# Computed effects of mutations in a nanobody against a bacterial phosphoglycolate phosphatase

Target, phosphoglycolate phosphatase (bacterial): MAITTVIFDLDGTITRPFLDFDVIRAEMGLSADAGPILEAMEHMSAEERIHAEQVLLKHENRAVDESILNDGTRRTLDALRRRGINIGILTRNKRENAQAVAKKHNLAFDAIVDRQDGPAKPDAFGVLRLCEIFAAKPSETLVVGDFLYDLLSAKAANATSVLLKNSEKTQKFAEYADFTITSLDEILHIIDNMDDNTERATDV

Starting nanobody, each chain being numbered sequentially from its first residue: EVQLVESGGGLVQAGGSLRLFCAASGFISEYDPMAWLRQAPGKRREWVALIYGEDLRLYADSVKDRFTISRDNAKNTVSLQMNSLKPEDTAIYFCARIDSNGNVLWGQGTQVTVSS

All complex structures and binding effects reported here were computed with a model; none was measured in the laboratory.

## 1. P33V

The first candidate carried the mutation P33V in CDR1 of the starting nanobody, and it was predicted to strengthen binding by a large margin. P33 had made only marginal contact with target L148. V33 packed against both L148 and L152, two leucines on a target helix, and the neighboring binder residue L50 also gained contact with target Y176. A hydrogen bond from binder N103 to target K172 was lost. The likely reason for the gain is that valine offered a better apolar match to the two leucines. This candidate became the parent.

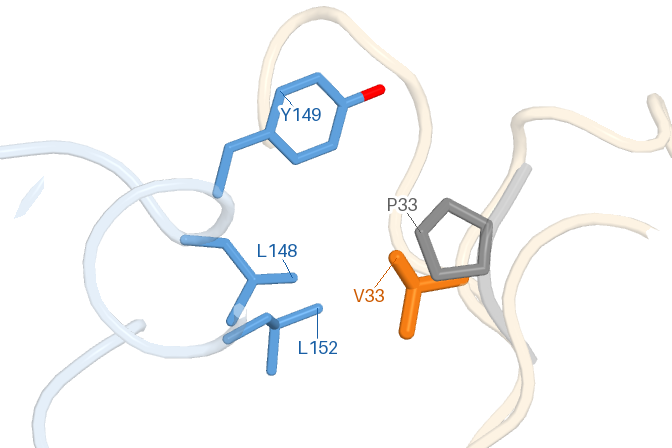
Close-up of P33V, with the old side chain in gray, the new one in orange and target residues L148, Y149 and L152 in blue. Each close-up shows one of several predicted models, with close polar atoms joined by dashes; the text follows the consensus of the predictions, so the two can differ.

## 2. L50Y

The next candidate replaced a CDR2 leucine through the mutation L50Y. It was strongly disfavored by the calculation, so the parent was unchanged. In the parent, L50 sat against target L152 and Y176. Y50 still touched L152 but no longer reached Y176. Nearby, binder L58 lost its contact with L152, and the salt bridge between binder D61 and target K155 disappeared. The larger, more polar tyrosine probably fitted this apolar spot poorly and disturbed its neighbors.

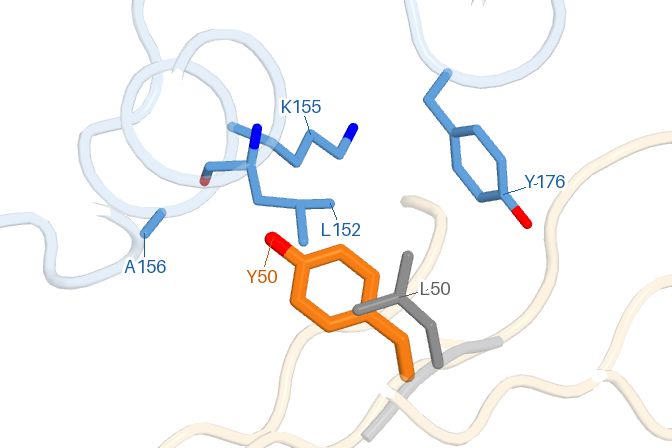
Close-up of L50Y, with target residues L152, K155, A156 and Y176 drawn.

## 3. Y52W

Also in CDR2, the mutation Y52W was tested in the P33V parent. A large strengthening of binding was predicted, and the candidate was carried forward as the new parent. Y52 had packed against target P122 and Y149. W52 kept both contacts, added packing against target E39, and formed a hydrogen bond to Y149. Tryptophan's larger aromatic surface, together with its ability to hydrogen bond, plausibly accounts for the improvement.

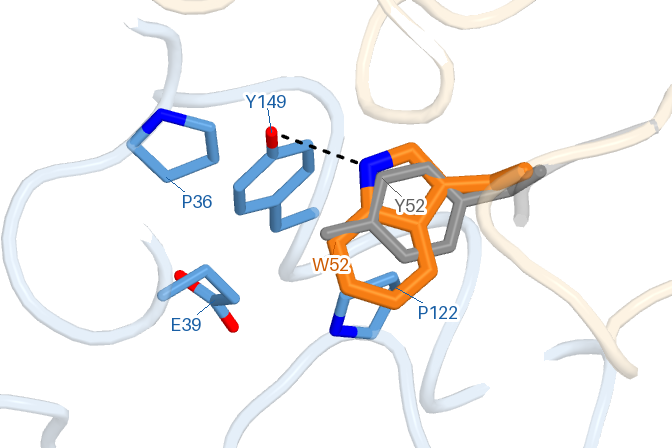
Close-up of Y52W, with target residues P36, E39, P122 and Y149 drawn.

## 4. F27N and G102Y

This candidate combined F27N in CDR1 with G102Y in CDR3. The pair was predicted to weaken binding, and the parent was retained. F27 had packed against target D33, whereas N27 made no lasting contact with the target. G102 had grazed the target surface; Y102 packed against F147, K169, T170 and F173, and its backbone hydrogen bonded to K172. Binder Y31 and I98 gained contacts as well, while S100 lost its packing on target G35. The added contacts thus did not translate into a better prediction, and the two mutations cannot be judged separately here.

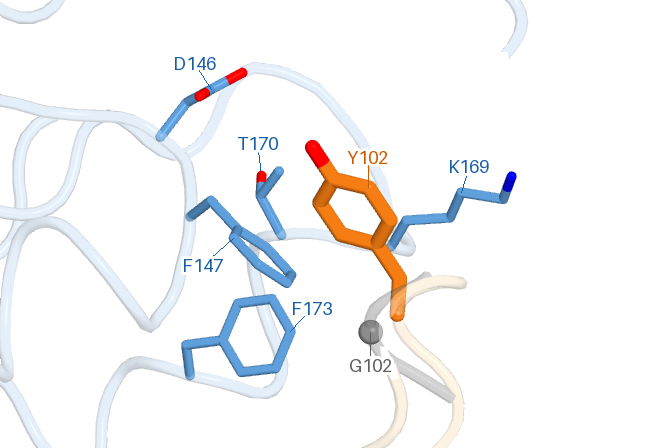
Close-up of G102Y, with target residues D146, F147, K169, T170 and F173 drawn.

## 5. Y31F

In this candidate a CDR1 tyrosine lost its hydroxyl group through the mutation Y31F. The change was predicted to be harmless, with binding about equal to that of the parent, which was kept. Y31 had packed against target P36 and E39, and F31 did the same. The shared aromatic ring appears to be what mattered in this contact, with the hydroxyl adding little.

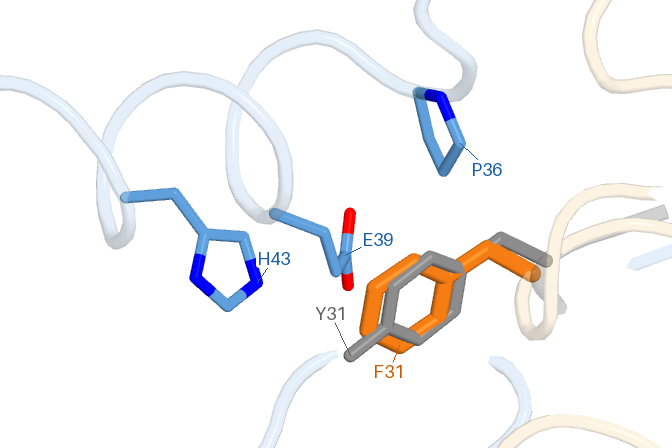
Close-up of Y31F, with target residues P36, E39 and H43 drawn.

## 6. Y31W and L56I

Two hydrophobic positions were changed together, Y31W in CDR1 and L56I in CDR2. The calculation showed essentially no difference from the parent, which therefore stayed in place. W31 packed against target P36 and E39, as Y31 had. I56 retained the contact that L56 had made with target P122 and also touched D123. Both mutations preserved the general character of the side chain, which may be why the pair was tolerated.

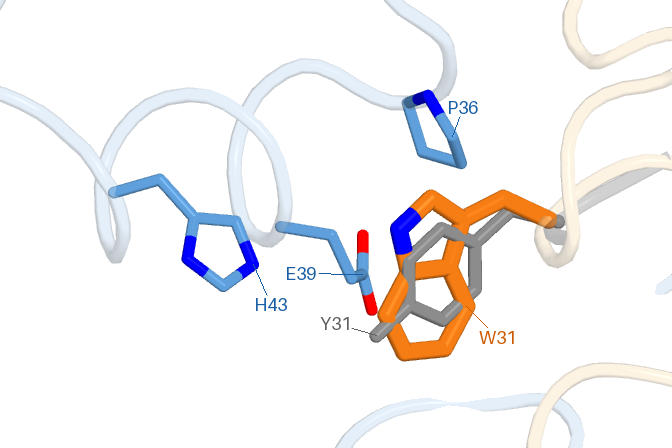
Close-up of Y31W, with target residues P36, E39 and H43 drawn.

## 7. W52R and S100A

Here W52R in CDR2 was paired with S100A in CDR3. The combination was predicted to be harmful, though not drastically so, and the parent was not replaced. R52 formed a salt bridge with target E39 and kept both the packing on P122 and the hydrogen bond to Y149, but it lost the packing on Y149. A100 still packed against target G35 and P36, without the hydrogen bonds that S100 had made to R25 and to the backbone of G35. Loss of aromatic surface at position 52 may have outweighed the new charge pairing, although this candidate alone does not show how much either mutation contributed.

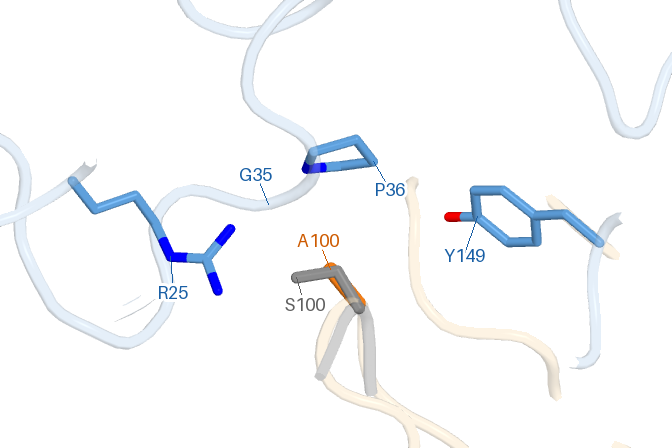
Close-up of S100A, with target residues R25, G35, P36 and Y149 drawn.

## 8. L50Y and A96M

The mutation L50Y returned, now in the parent containing W52 and joined by A96M in CDR3. This candidate was predicted to bind far more weakly, leaving the parent as it was. Y50 packed against target L152 and hydrogen bonded to its backbone, but contact with Y176 was again lost. M96 packed against Y176, where A96 had made no lasting contact. The salt bridge between binder D61 and target K155 was also lost. As before, tyrosine was probably too large or too polar for this site; the part played by A96M remains unknown.

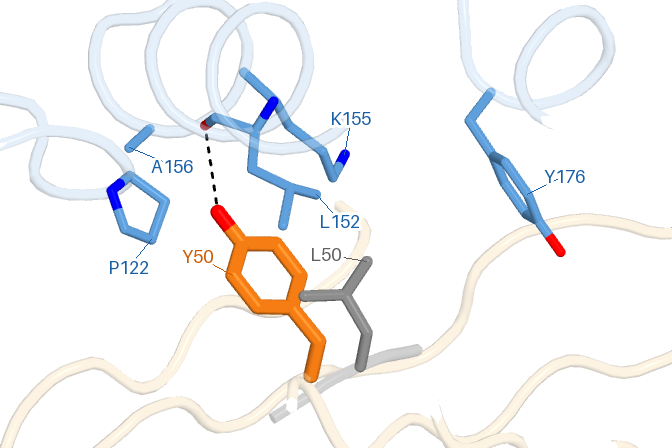
Close-up of L50Y, with target residues P122, L152, K155, A156 and Y176 drawn.

## 9. Y31Q and L50W

Y31Q in CDR1 and L50W in CDR2 were introduced together. The calculation disfavored the pair heavily, and the parent was kept. Q31 maintained packing against target P36 and E39. W50 touched target L152 but not Y176, and the effects spread: binder W52 lost both its packing on and its hydrogen bond to target Y149, and binder L58 lost contact with L152. The bulk of a tryptophan at position 50 may have displaced these neighbors, but the two mutations were not separated.

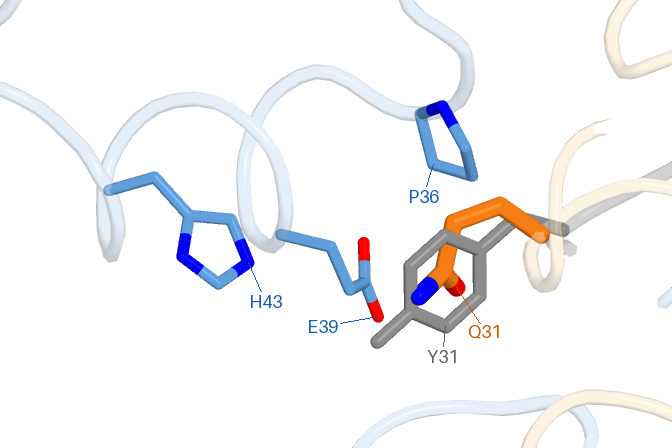
Close-up of Y31Q, with target residues P36, E39 and H43 drawn.

## 10. W52F

A single mutation, W52F, left an aromatic residue at this CDR2 position but a smaller one. Binding was predicted to weaken greatly, and W52 remained in the parent. F52 still packed against target P122 and Y149. It lost the packing on E39 and the hydrogen bond to Y149, which a phenylalanine side chain cannot form. Aromatic character alone was apparently not enough here; size and hydrogen-bonding ability seem to have counted too.

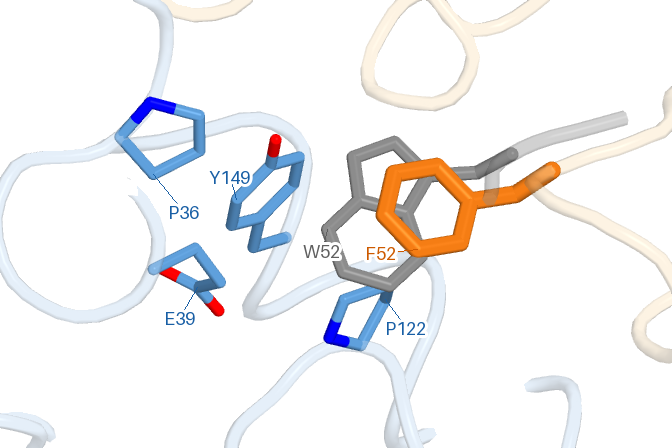
Close-up of W52F, with target residues P36, E39, P122 and Y149 drawn.

## 11. W52I and S100W

This candidate exchanged one tryptophan for isoleucine and introduced another elsewhere, through W52I in CDR2 and S100W in CDR3. It was predicted to be severely harmful, and the parent stood. In the parent, W52 contacted target E39, P122 and Y149, while S100 contacted R25, G35 and P36. The model could not place either new side chain reliably, so the contacts offer no dependable explanation, and the loss cannot be assigned to one mutation.

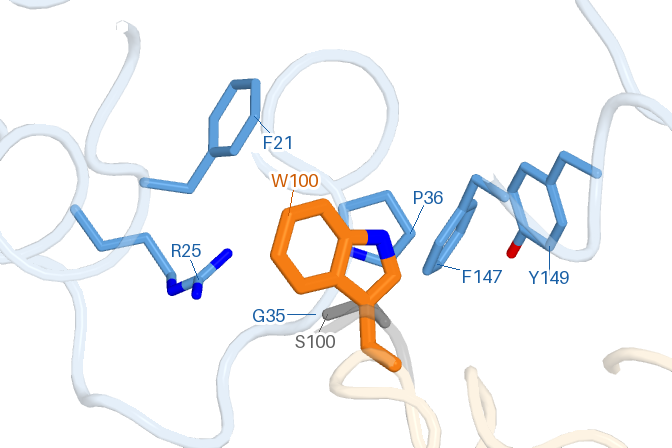
Close-up of S100W, with target residues F21, R25, G35, P36, F147 and Y149 drawn.

## 12. S100A and V104E

Two CDR3 mutations, S100A and V104E, were made together. The pair was favored by the calculation, a plain improvement, and this candidate became the new parent. A100 kept the packing on target G35 and P36 but gave up the hydrogen bonds of S100 to R25 and to the backbone of G35. E104 packed against target K172, as V104 had, while lying near the like-charged E175. The backbone of binder Y31 also gained a hydrogen bond to Y149. Attraction between E104 and the positively charged K172 may have helped, but the separate effects of the two mutations are unknown.

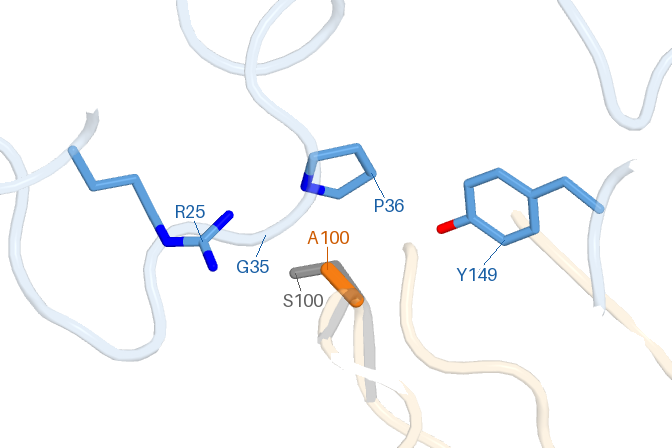
Close-up of S100A, with target residues R25, G35, P36 and Y149 drawn.

## 13. F27L

With A100 and E104 now in the parent, the CDR1 mutation F27L was examined alone. It was predicted to be harmless, giving binding about the same as before, and was not carried forward. F27 had packed against target D33, while L27 made no lasting contact with the target. That contact therefore seems to have contributed little, as might be expected for an apolar ring beside a charged residue.

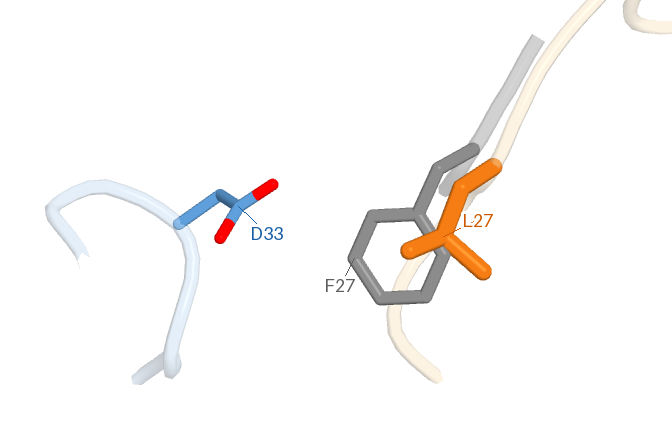
Close-up of F27L, with target residue D33 drawn.

## 14. L58F

The mutation L58F enlarged a hydrophobic side chain in CDR2. The candidate was predicted to bind less well than the parent, which was retained. F58 packed against the same target residues as L58 had: L152, K155 and A156. Elsewhere, binder V33 lost contact with L152, binder L56 gained contact with D123, and E104 no longer lay close to target E175. The larger ring perhaps crowded the shared surface around L152.

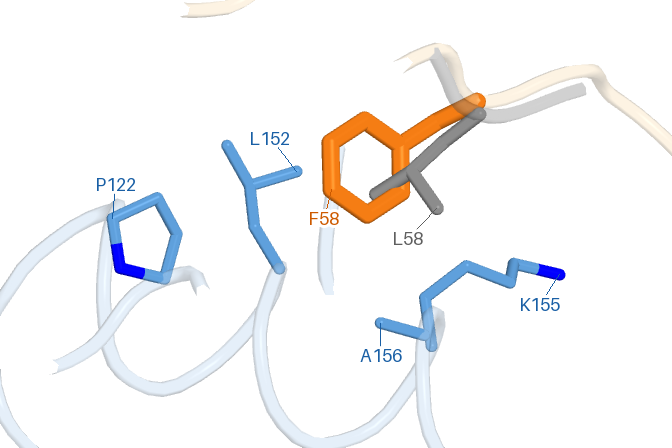
Close-up of L58F, with target residues P122, L152, K155 and A156 drawn.

## 15. Y31Q

Y31Q was now tested without a companion mutation. It was predicted to weaken binding, and Y31 was kept in the parent. The listed contacts do not explain the loss: Q31, like Y31, packed against target P36 and E39, and its backbone retained the hydrogen bond to Y149. One possible reason is that glutamine lacks the aromatic ring common to tyrosine, phenylalanine and tryptophan, the last two of which had been tolerated here.

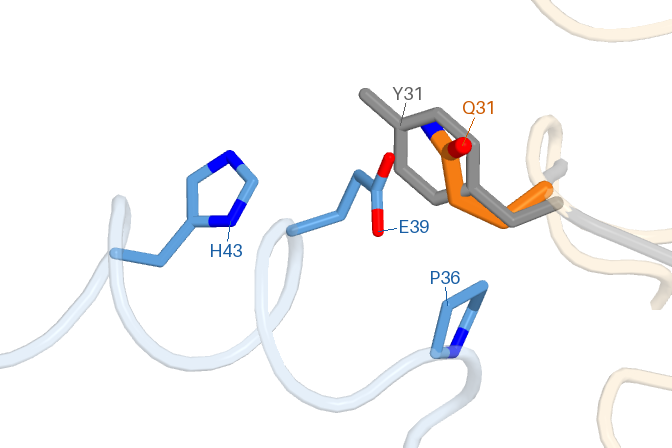
Close-up of Y31Q, with target residues P36, E39 and H43 drawn.

## 16. Y31E

At the same CDR1 position, the mutation Y31E introduced a negative charge. A large weakening of binding was predicted, and the parent again went unchanged. E31 still packed against target P36 and E39, but its backbone lost the hydrogen bond to Y149, and binder F27 lost its contact with D33. Repulsion between E31 and the like-charged E39 probably added to the loss of the aromatic ring.

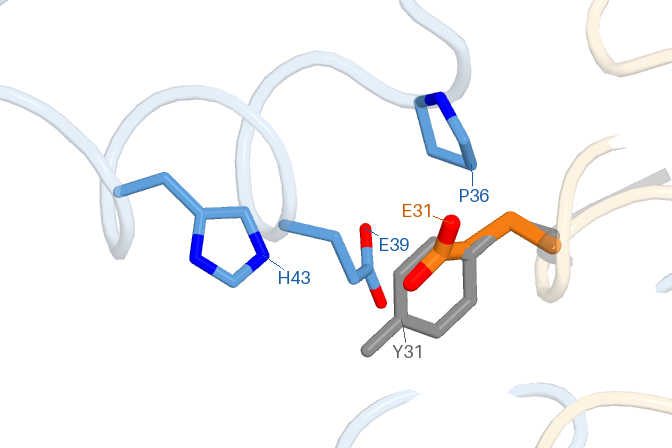
Close-up of Y31E, with target residues P36, E39 and H43 drawn.

## 17. F27I and G102R

F27I in CDR1 was combined with G102R in CDR3. This candidate was strongly disfavored by the calculation, and the parent was kept. I27 lost the packing of F27 on target D33. R102, by contrast, formed a salt bridge with target D146, hydrogen bonded to that residue's backbone, and packed against F147, K169 and F173. Binder A35 and L37 gained contacts with Y176, and L37 also touched E175. These gains do not account for the poor prediction, and neither mutation can be singled out.

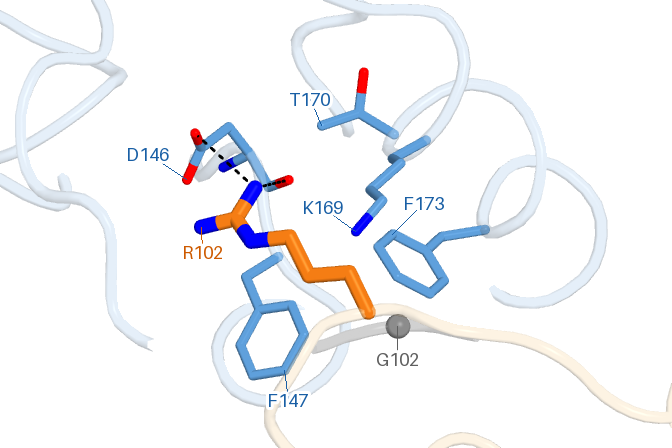
Close-up of G102R, with target residues D146, F147, K169, T170 and F173 drawn.

## 18. A35N

The last candidate placed a polar residue in CDR1 through the mutation A35N. It was predicted to be highly damaging, and A35 was retained. A35 had only skimmed target Y176, whereas N35 packed against it and formed a hydrogen bond to it. Binder I98 gained contact with Y176, and E104 moved away from target E175. The contacts alone would not suggest a loss; a polar group may simply have been costly beside the hydrophobic binder residues that meet Y176.

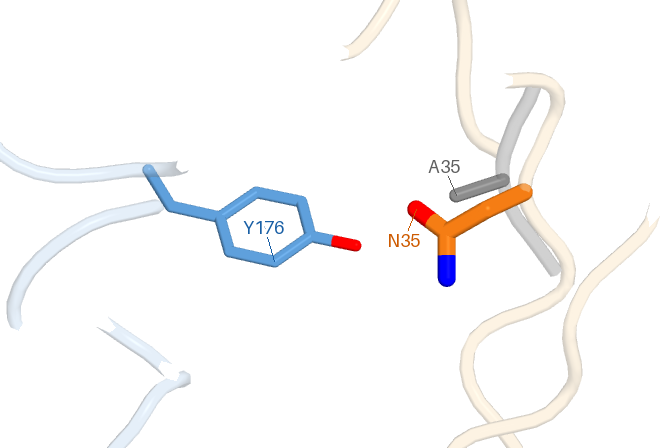
Close-up of A35N, with target residue Y176 drawn.

## Final design

The best design overall was the parent established with S100A and V104E. It carried P33V, Y52W, S100A and V104E, and was predicted to bind far better than the starting nanobody.

Final nanobody: EVQLVESGGGLVQAGGSLRLFCAASGFISEYDVMAWLRQAPGKRREWVALIWGEDLRLYADSVKDRFTISRDNAKNTVSLQMNSLKPEDTAIYFCARIDANGNELWGQGTQVTVSS

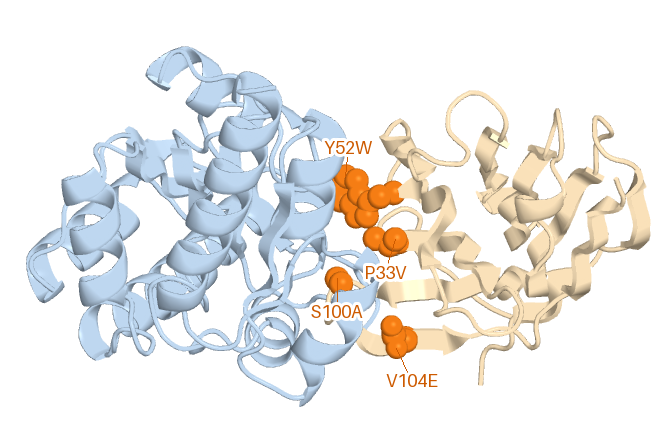
The whole final complex, with the target in pale blue, the binder in pale orange and the side chains that differ from the start shown as orange spheres.

## What this target favors in a binder

The predictions favored a hydrophobic CDR1 and CDR2 surface against the target helix containing L148, Y149 and L152. At binder position 33, valine was preferred to proline. Position 50 favored leucine: tyrosine was strongly disfavored alone, and tryptophan failed in a combined candidate. Leucine also surpassed phenylalanine at position 58, so extra bulk near L152 is best avoided. At position 35, small alanine was much preferred to polar asparagine.

Position 52 favored tryptophan, which met target E39, P122 and Y149. Tyrosine and phenylalanine were both clearly inferior, while arginine and isoleucine appeared only in losing pairs. Position 31 called for an aromatic residue near P36 and E39; glutamine was unfavorable and glutamate much more so.

In CDR3, alanine at position 100 with glutamate at 104 was favored as a pair, near G35, P36 and K172, but neither change was proven alone. Replacing G102 with tyrosine or arginine added contacts without a predicted benefit, though always alongside a mutation at position 27, where leucine alone was harmless.

The final model also retained salt bridges from binder R45 to target E175 and from D61 to K155, and hydrogen bonds from N101 to D22 and R25. These binder residues were never mutated, so their importance remains an inference. Overall, the predictions rewarded well-matched side chains more reliably than additional contacts.